# Side-chain edits in a nanobody designed against a Xanthomonadales DUF1059 protein

Target, a DUF1059 domain-containing protein from a Xanthomonadales bacterium: MKSMTCRDLGGACDLAFTGERFEEIEAQSKAHGMDMFRAQDPAHLQAMSAMRKLMENPEQMAEWYEGKRREFEAL

Starting nanobody: QVQLQESGGGLVQAGGSLRLSCAVSGIPIWKAVMYWYRQAPGKQRELVAIIISEILKIYADSAKGRFTISRDNTKNTVYLQMDNLKPEDTAVYYCNALYSGTRYWGQGTQVTVSS

The predicted pose of the binder on its target:
């Protein structure tokens, strides 16, 4: 069972996501992000905006994702 | 070692459809980011589509609404379904994998769309 936080994935807090596969981490992170968007949490909105700018290029988004998968696999 | 083999290209009339396949060996495609690129004669290679995960797929503007990227993890194969083909889609189509920081390329498959 491996752990990564919201902040590890470009978010704004230390909420931990756990799983044996990176896809489980991805799903938890997405669900948390949706909750923060619905709540209009300022810190998470700011993090989402910064992340959106980084990912305006599709190939940059893909490389970022693959990098996070590598971090997960190394844990 | 890692190999990517494209297939499914050919000659097709405008408005027709083709499904390209990229059979992958040496890496599990569900741990990779998989790409389709194309290159027409005399032009730079351009991105067509990316499948990042089951919930994250990205398409170039030229492909949106007409092309669909998908994968079958049990066959370790990525697909590009191309519908409503146009002569400007004529190109060599390449699949590409990003896995553990390394990019791997296939040899390409020719798609020719006649008017």

The site was helical and rich in glutamate, with a nonpolar patch formed by target P58, M61, A62 and Y65. Binder CDR2 covered this patch and reached target E26, CDR3 met target E63 and E66, and framework Y37 hydrogen-bonded to target E59.

All structures and outcomes were computed, with a structure prediction model's interface score deciding each comparison in place of an assay. Each round was built on and compared with the baseline, the best design up to that point. Numbering is sequential along each chain, and all edits were to the binder.

## Round 1: K31R

K31 in CDR1 grazed target R69 and E73. With arginine, predicted binding was weaker, and the model could not place the binder reliably. The charge was unchanged, so the broader guanidinium group may have fitted poorly beside target R69.

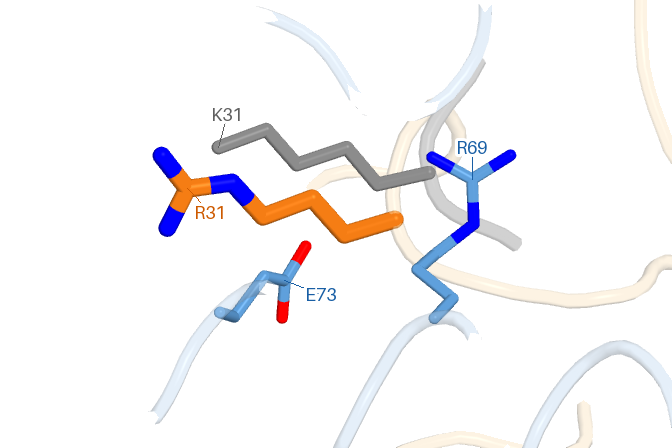
K31R with target R69 and E73; close-ups show old side chains in gray, new ones in orange and target residues in blue. Here and below, any dashes link polar atoms that lie close in one sampled model; some don't hold up in repeat predictions, and the text doesn't count them.

## Round 2: I52V

I52 in CDR2 rested on target M61, A62 and Y65. Shortening it to valine left predicted binding about the same, and the baseline was kept. V52 retained target A62 and Y65 but lost M61, a contact that was apparently dispensable here.

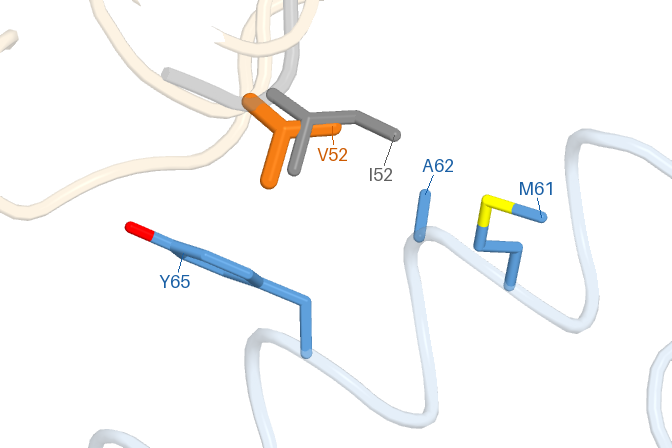
I52V with target M61, A62 and Y65.

## Round 3: I29V/I58L/S100G

I29 in CDR1 had no consistent contact, I58 in CDR2 lay against target P58 and M61, and the backbone of S100 in CDR3 hydrogen-bonded to target E66. The variant was inferior by the score and had no dependable pose. Glycine may have loosened CDR3, but the three effects could not be separated.

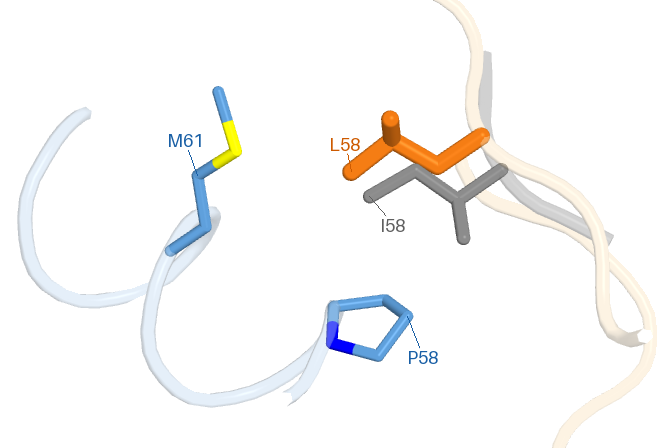
I58L with target P58 and M61.

## Round 4: I50Y

I50 in CDR2 sat against target P58, E59 and A62. Tyrosine made the design much less likely to bind, by the model. No reliable complex emerged, plausibly because the ring was too large for this central position.

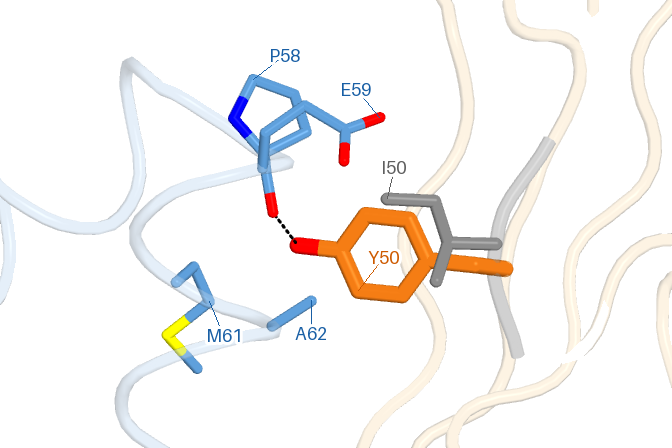
I50Y with target P58, E59, M61 and A62.

## Round 5: L98Y

L98 in CDR3 lay along target E63 and E66. Predicted binding was far weaker with tyrosine, and the pose became uncertain. A rigid ring may not fit where leucine nestled against the glutamates.

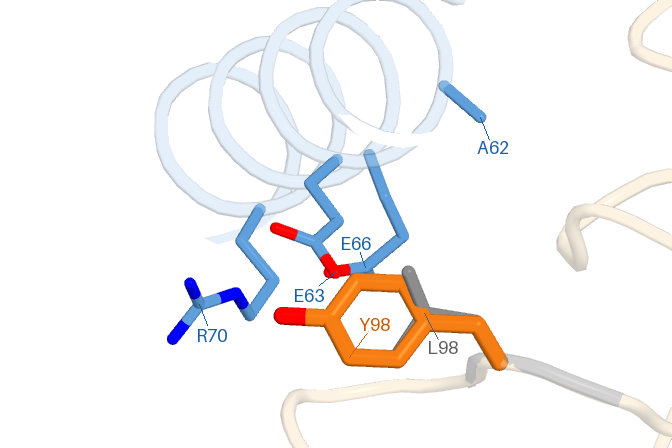
L98Y, laid onto the earlier design's pose, with target A62, E63, E66 and R70.

## Round 6: Y35G/L98F/G101N

Y35 in CDR1 covered target A62, L98 met target E63 and E66, and G101 in CDR3 brushed target E66 and R70. By the score, this combination was far inferior, and its placement was unresolved. Losing one ring and adding another at position 98 could each have disturbed the packing.

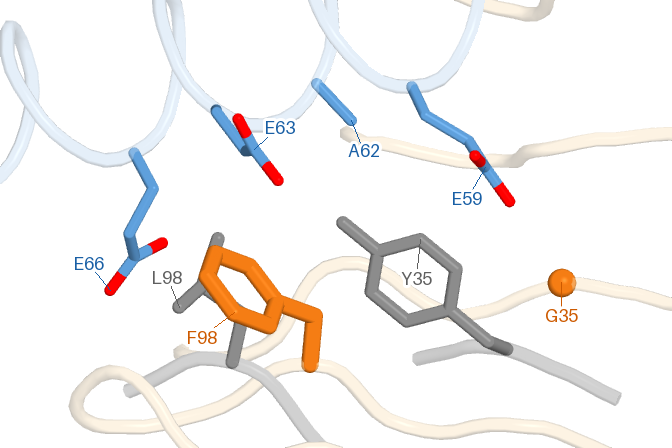
L98F and Y35G with target E59, A62, E63 and E66.

## Round 7: K31H/Y99L/S100K

K31 lightly touched target R69 and E73, Y99 in CDR3 skimmed target E66, and S100 bonded to that glutamate through its backbone. The model rated the variant much less likely to bind. Without a trustworthy pose, no contact explained the loss.

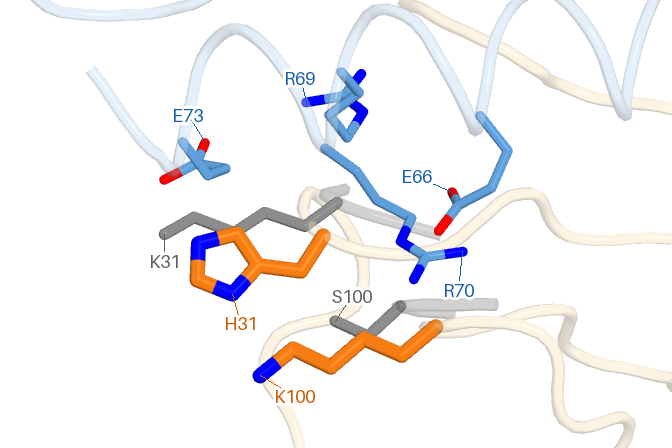
S100K and K31H with target E66, R69, R70 and E73.

## Round 8: K31E/Y35V/R103I

K31 lay near target R69 and E73, Y35 rested on target A62, and R103 in CDR3 formed a salt bridge with target E63. Predicted binding weakened, with no settled pose. Removing two positive charges and adding a negative one may have suited the acidic surface poorly, although the smaller residue at 35 could also have contributed.

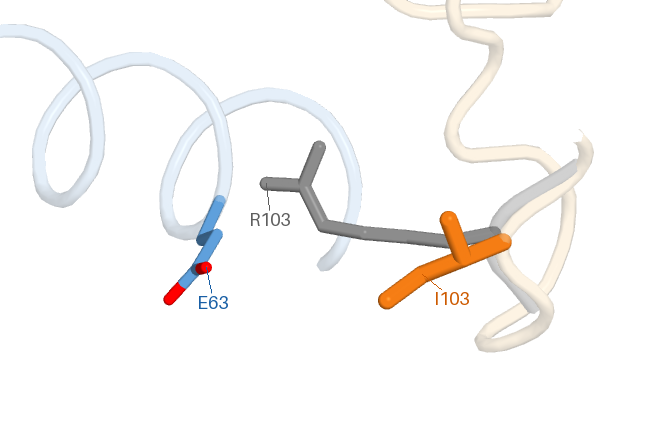
R103I, laid onto the earlier design's pose, with target E63.

## Round 9: S53L

S53 in CDR2 hydrogen-bonded to target E26 and lay against target Y65. Leucine was far inferior by the score and gave no reliable placement. It lacks serine's hydroxyl and probably crowded a polar spot.

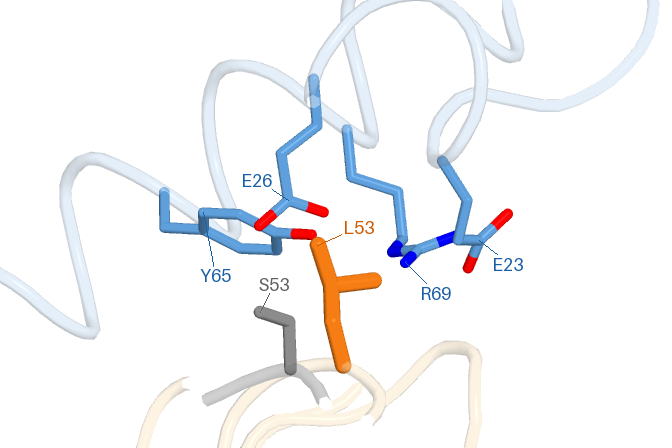
S53L, laid onto the earlier design's pose, with target E23, E26, Y65 and R69.

## Round 10: S53N/L56M/L98I

S53 engaged target E26 and Y65, L56 in CDR2 touched target M61, and L98 met target E63 and E66. Although the edits were chemically mild, predicted binding was much weaker. The pose was uncertain; a need for precise shape at 53 or 98 would fit the earlier rounds, but neither edit was isolated.

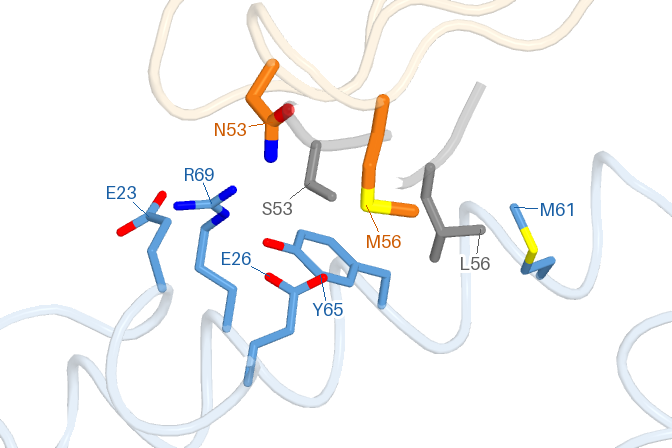
L56M and S53N with target E23, E26, M61, Y65 and R69.

## Round 11: G101P

G101 made only glancing contact with target E66 and R70. Proline left the design less likely to bind, by the model, and without a clear pose. Its ring restricts the backbone and removes the amide hydrogen, either of which might matter beside target E66.

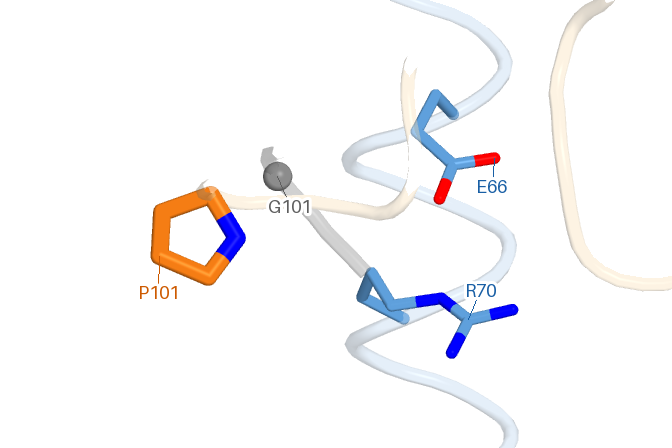
G101P with target E66 and R70.

## Round 12: I58Y

Binder I58 lay against target P58 and M61. Tyrosine gave stronger predicted binding and entered the baseline. Y58 kept both partners, while framework L47 gained contact with target E59. Aromatic rings pack well against proline and methionine, and this position evidently had room for one.

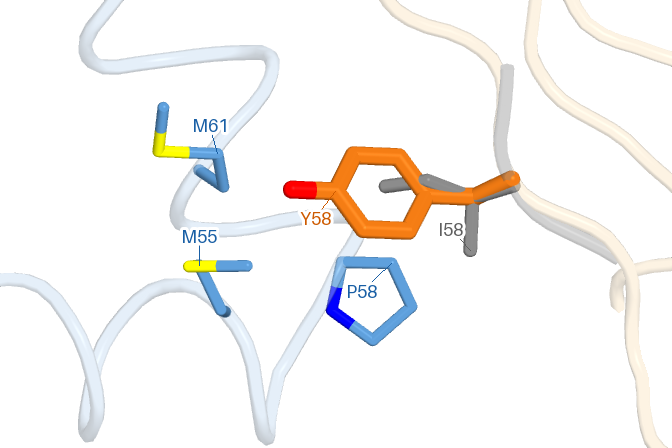
I58Y with target M55, P58 and M61.

## Round 13: W30D/S100Q/R103H

W30 in CDR1 and S100 made backbone hydrogen bonds to target R69 and E66, respectively, and R103 paired with target E63. The variant was superior by the score, and all three edits were carried forward.

D30 only grazed target E23 and R69, Q100 kept the backbone bond, and H103 hydrogen-bonded to target E63 in place of the salt bridge. In this design, K31 formed a salt bridge with target E73 and the G101 backbone bonded to target E66. The loops may have seated better, but no single edit could be credited.

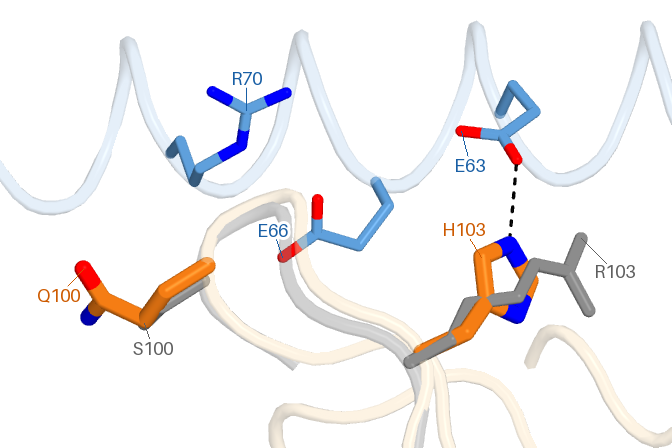
S100Q and R103H with target E63, E66 and R70.

## Round 14: Y35H/I50M/S53K

Y35 covered target A62, I50 met target P58, E59 and A62, and S53 engaged target E26 and Y65. Predicted binding became far weaker. K53 formed a salt bridge with target E26, but H35 scarcely reached target A62 and M50 kept only target P58. Binder I52 lost target A62 and I55 lost target E26, while V33 and L98 gained target A62 and L47 gained target P58. The new contacts apparently did not compensate for the disturbed packing.

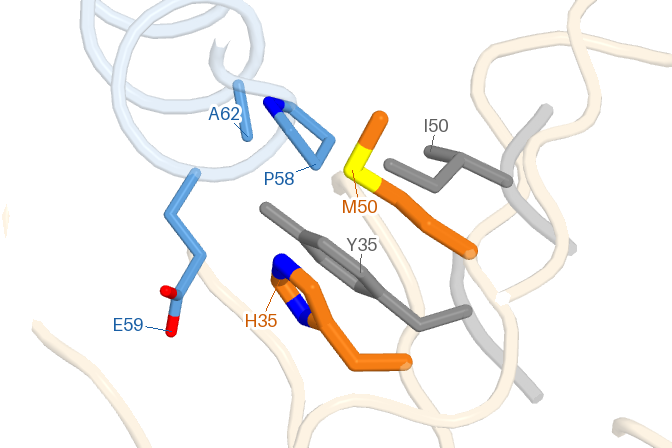
I50M and Y35H with target P58, E59 and A62.

## Round 15: K31R/I52P/Q100R

K31 paired with target E73, I52 rested on target M61, A62 and Y65, and the Q100 backbone bonded to target E66. By the model, the variant was less likely to bind. R100 kept its bond, but R31 lost the salt bridge and P52 lost target A62. Binder L47 shifted from target E59 to P58, and I50 also lost target E59. K31R had been unfavorable alone, so it plausibly contributed.

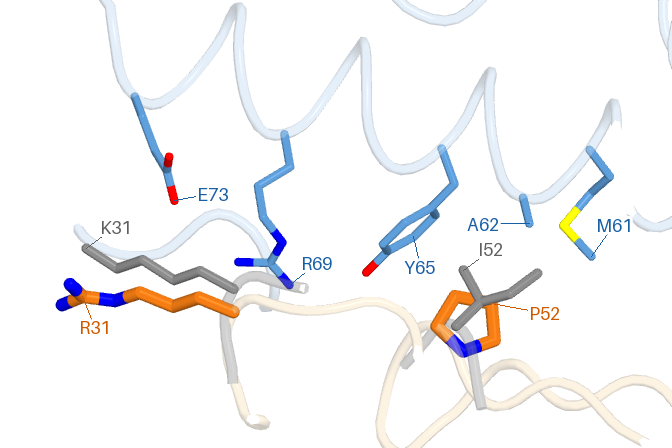
I52P and K31R with target M61, A62, Y65, R69 and E73.

## Round 16: D30I/Y58L/Y99K

D30 skimmed target E23 and R69, Y58 now rested only on target P58, and Y99 brushed target E66. The result was far inferior by the score. Yet I30 made a backbone bond to target R69, L58 touched target P58 and M61, L47 gained target P58, and K99 took over the salt bridge to target E73 from K31. These contacts did not explain the decline, though losing the ring favored in round 12 may have mattered.

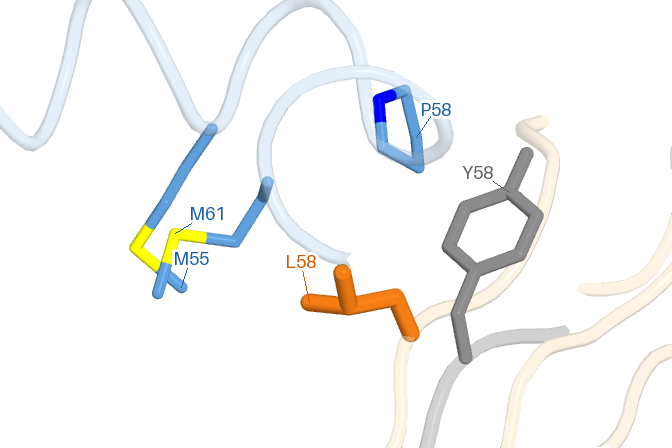
Y58L with target M55, P58 and M61.

## Round 17: I50P

I50 lay against target P58, E59 and A62. With proline, predicted binding was much weaker. P50 only grazed target P58, while V33 gained target A62 and L47 gained target P58. Proline may have distorted the strand leading into CDR2.

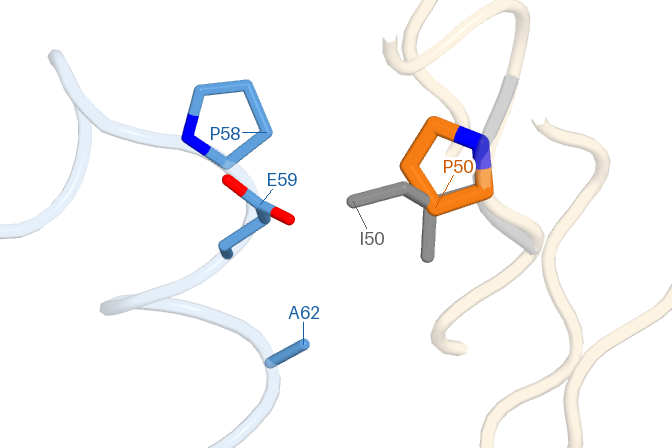
I50P with target P58, E59 and A62.

## Round 18: I50T

Threonine replaced the same isoleucine facing target P58, E59 and A62. The score was essentially unchanged, and the baseline stood. The contacts changed just as they had with proline, so they could not explain the difference. Threonine, β-branched like isoleucine, may have preserved the strand without adding bulk.

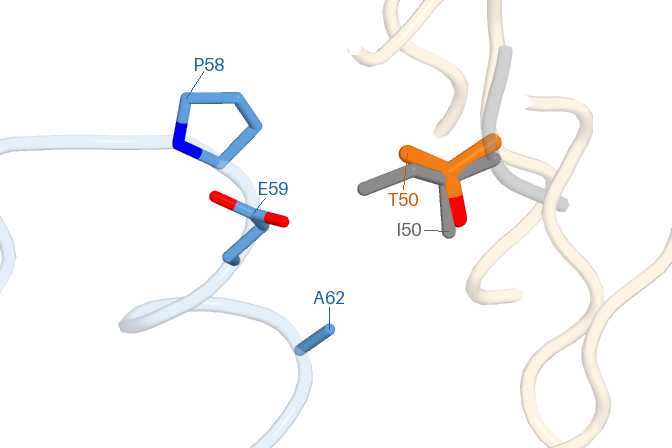
I50T with target P58, E59 and A62.

## Final design and what the predictions favor

The best design came from round 13 and carried W30D/I58Y/S100Q/R103H. Its predicted binding was far stronger than that of the start, and its modelled interface was moderately confident.

Final nanobody: QVQLQESGGGLVQAGGSLRLSCAVSGIPIDKAVMYWYRQAPGKQRELVAIIISEILKYYADSAKGRFTISRDNTKNTVYLQMDNLKPEDTAVYYCNALYQGTHYWGQGTQVTVSS

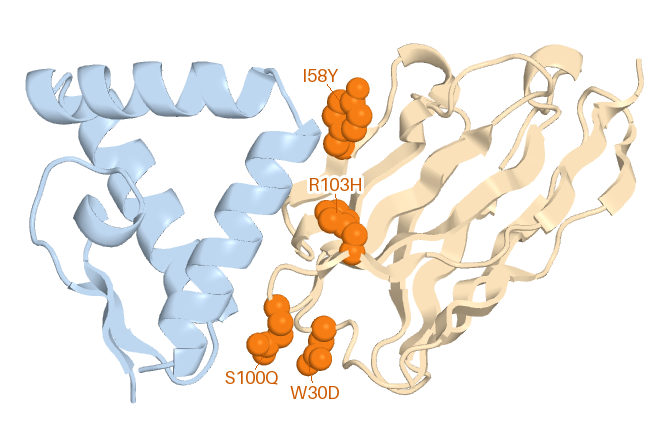
The final complex, with the target in pale blue, the binder in pale orange and side chains that differ from the start as orange spheres.

The predictions favored close packing over target P58, M61, A62 and Y65: tyrosine at binder position 58, a compact β-branched residue at 50, and isoleucine or valine at 52. Binder Y35 on target A62 and L98 along target E63 and E66 appeared worth keeping, although Y35 was never edited alone.

Around that patch, the favored design met the target's glutamates with binder S53 at E26, Y37 at E59, H103 at E63, K31 at E73, and the backbones of Q100 and G101 at E66. The predictions argued against tyrosine at 50 or 98, proline at 50 or 101, leucine at 53 and arginine at 31. Variants with new lysine salt bridges also fared poorly, suggesting that fit mattered more on this acidic surface than added positive charge.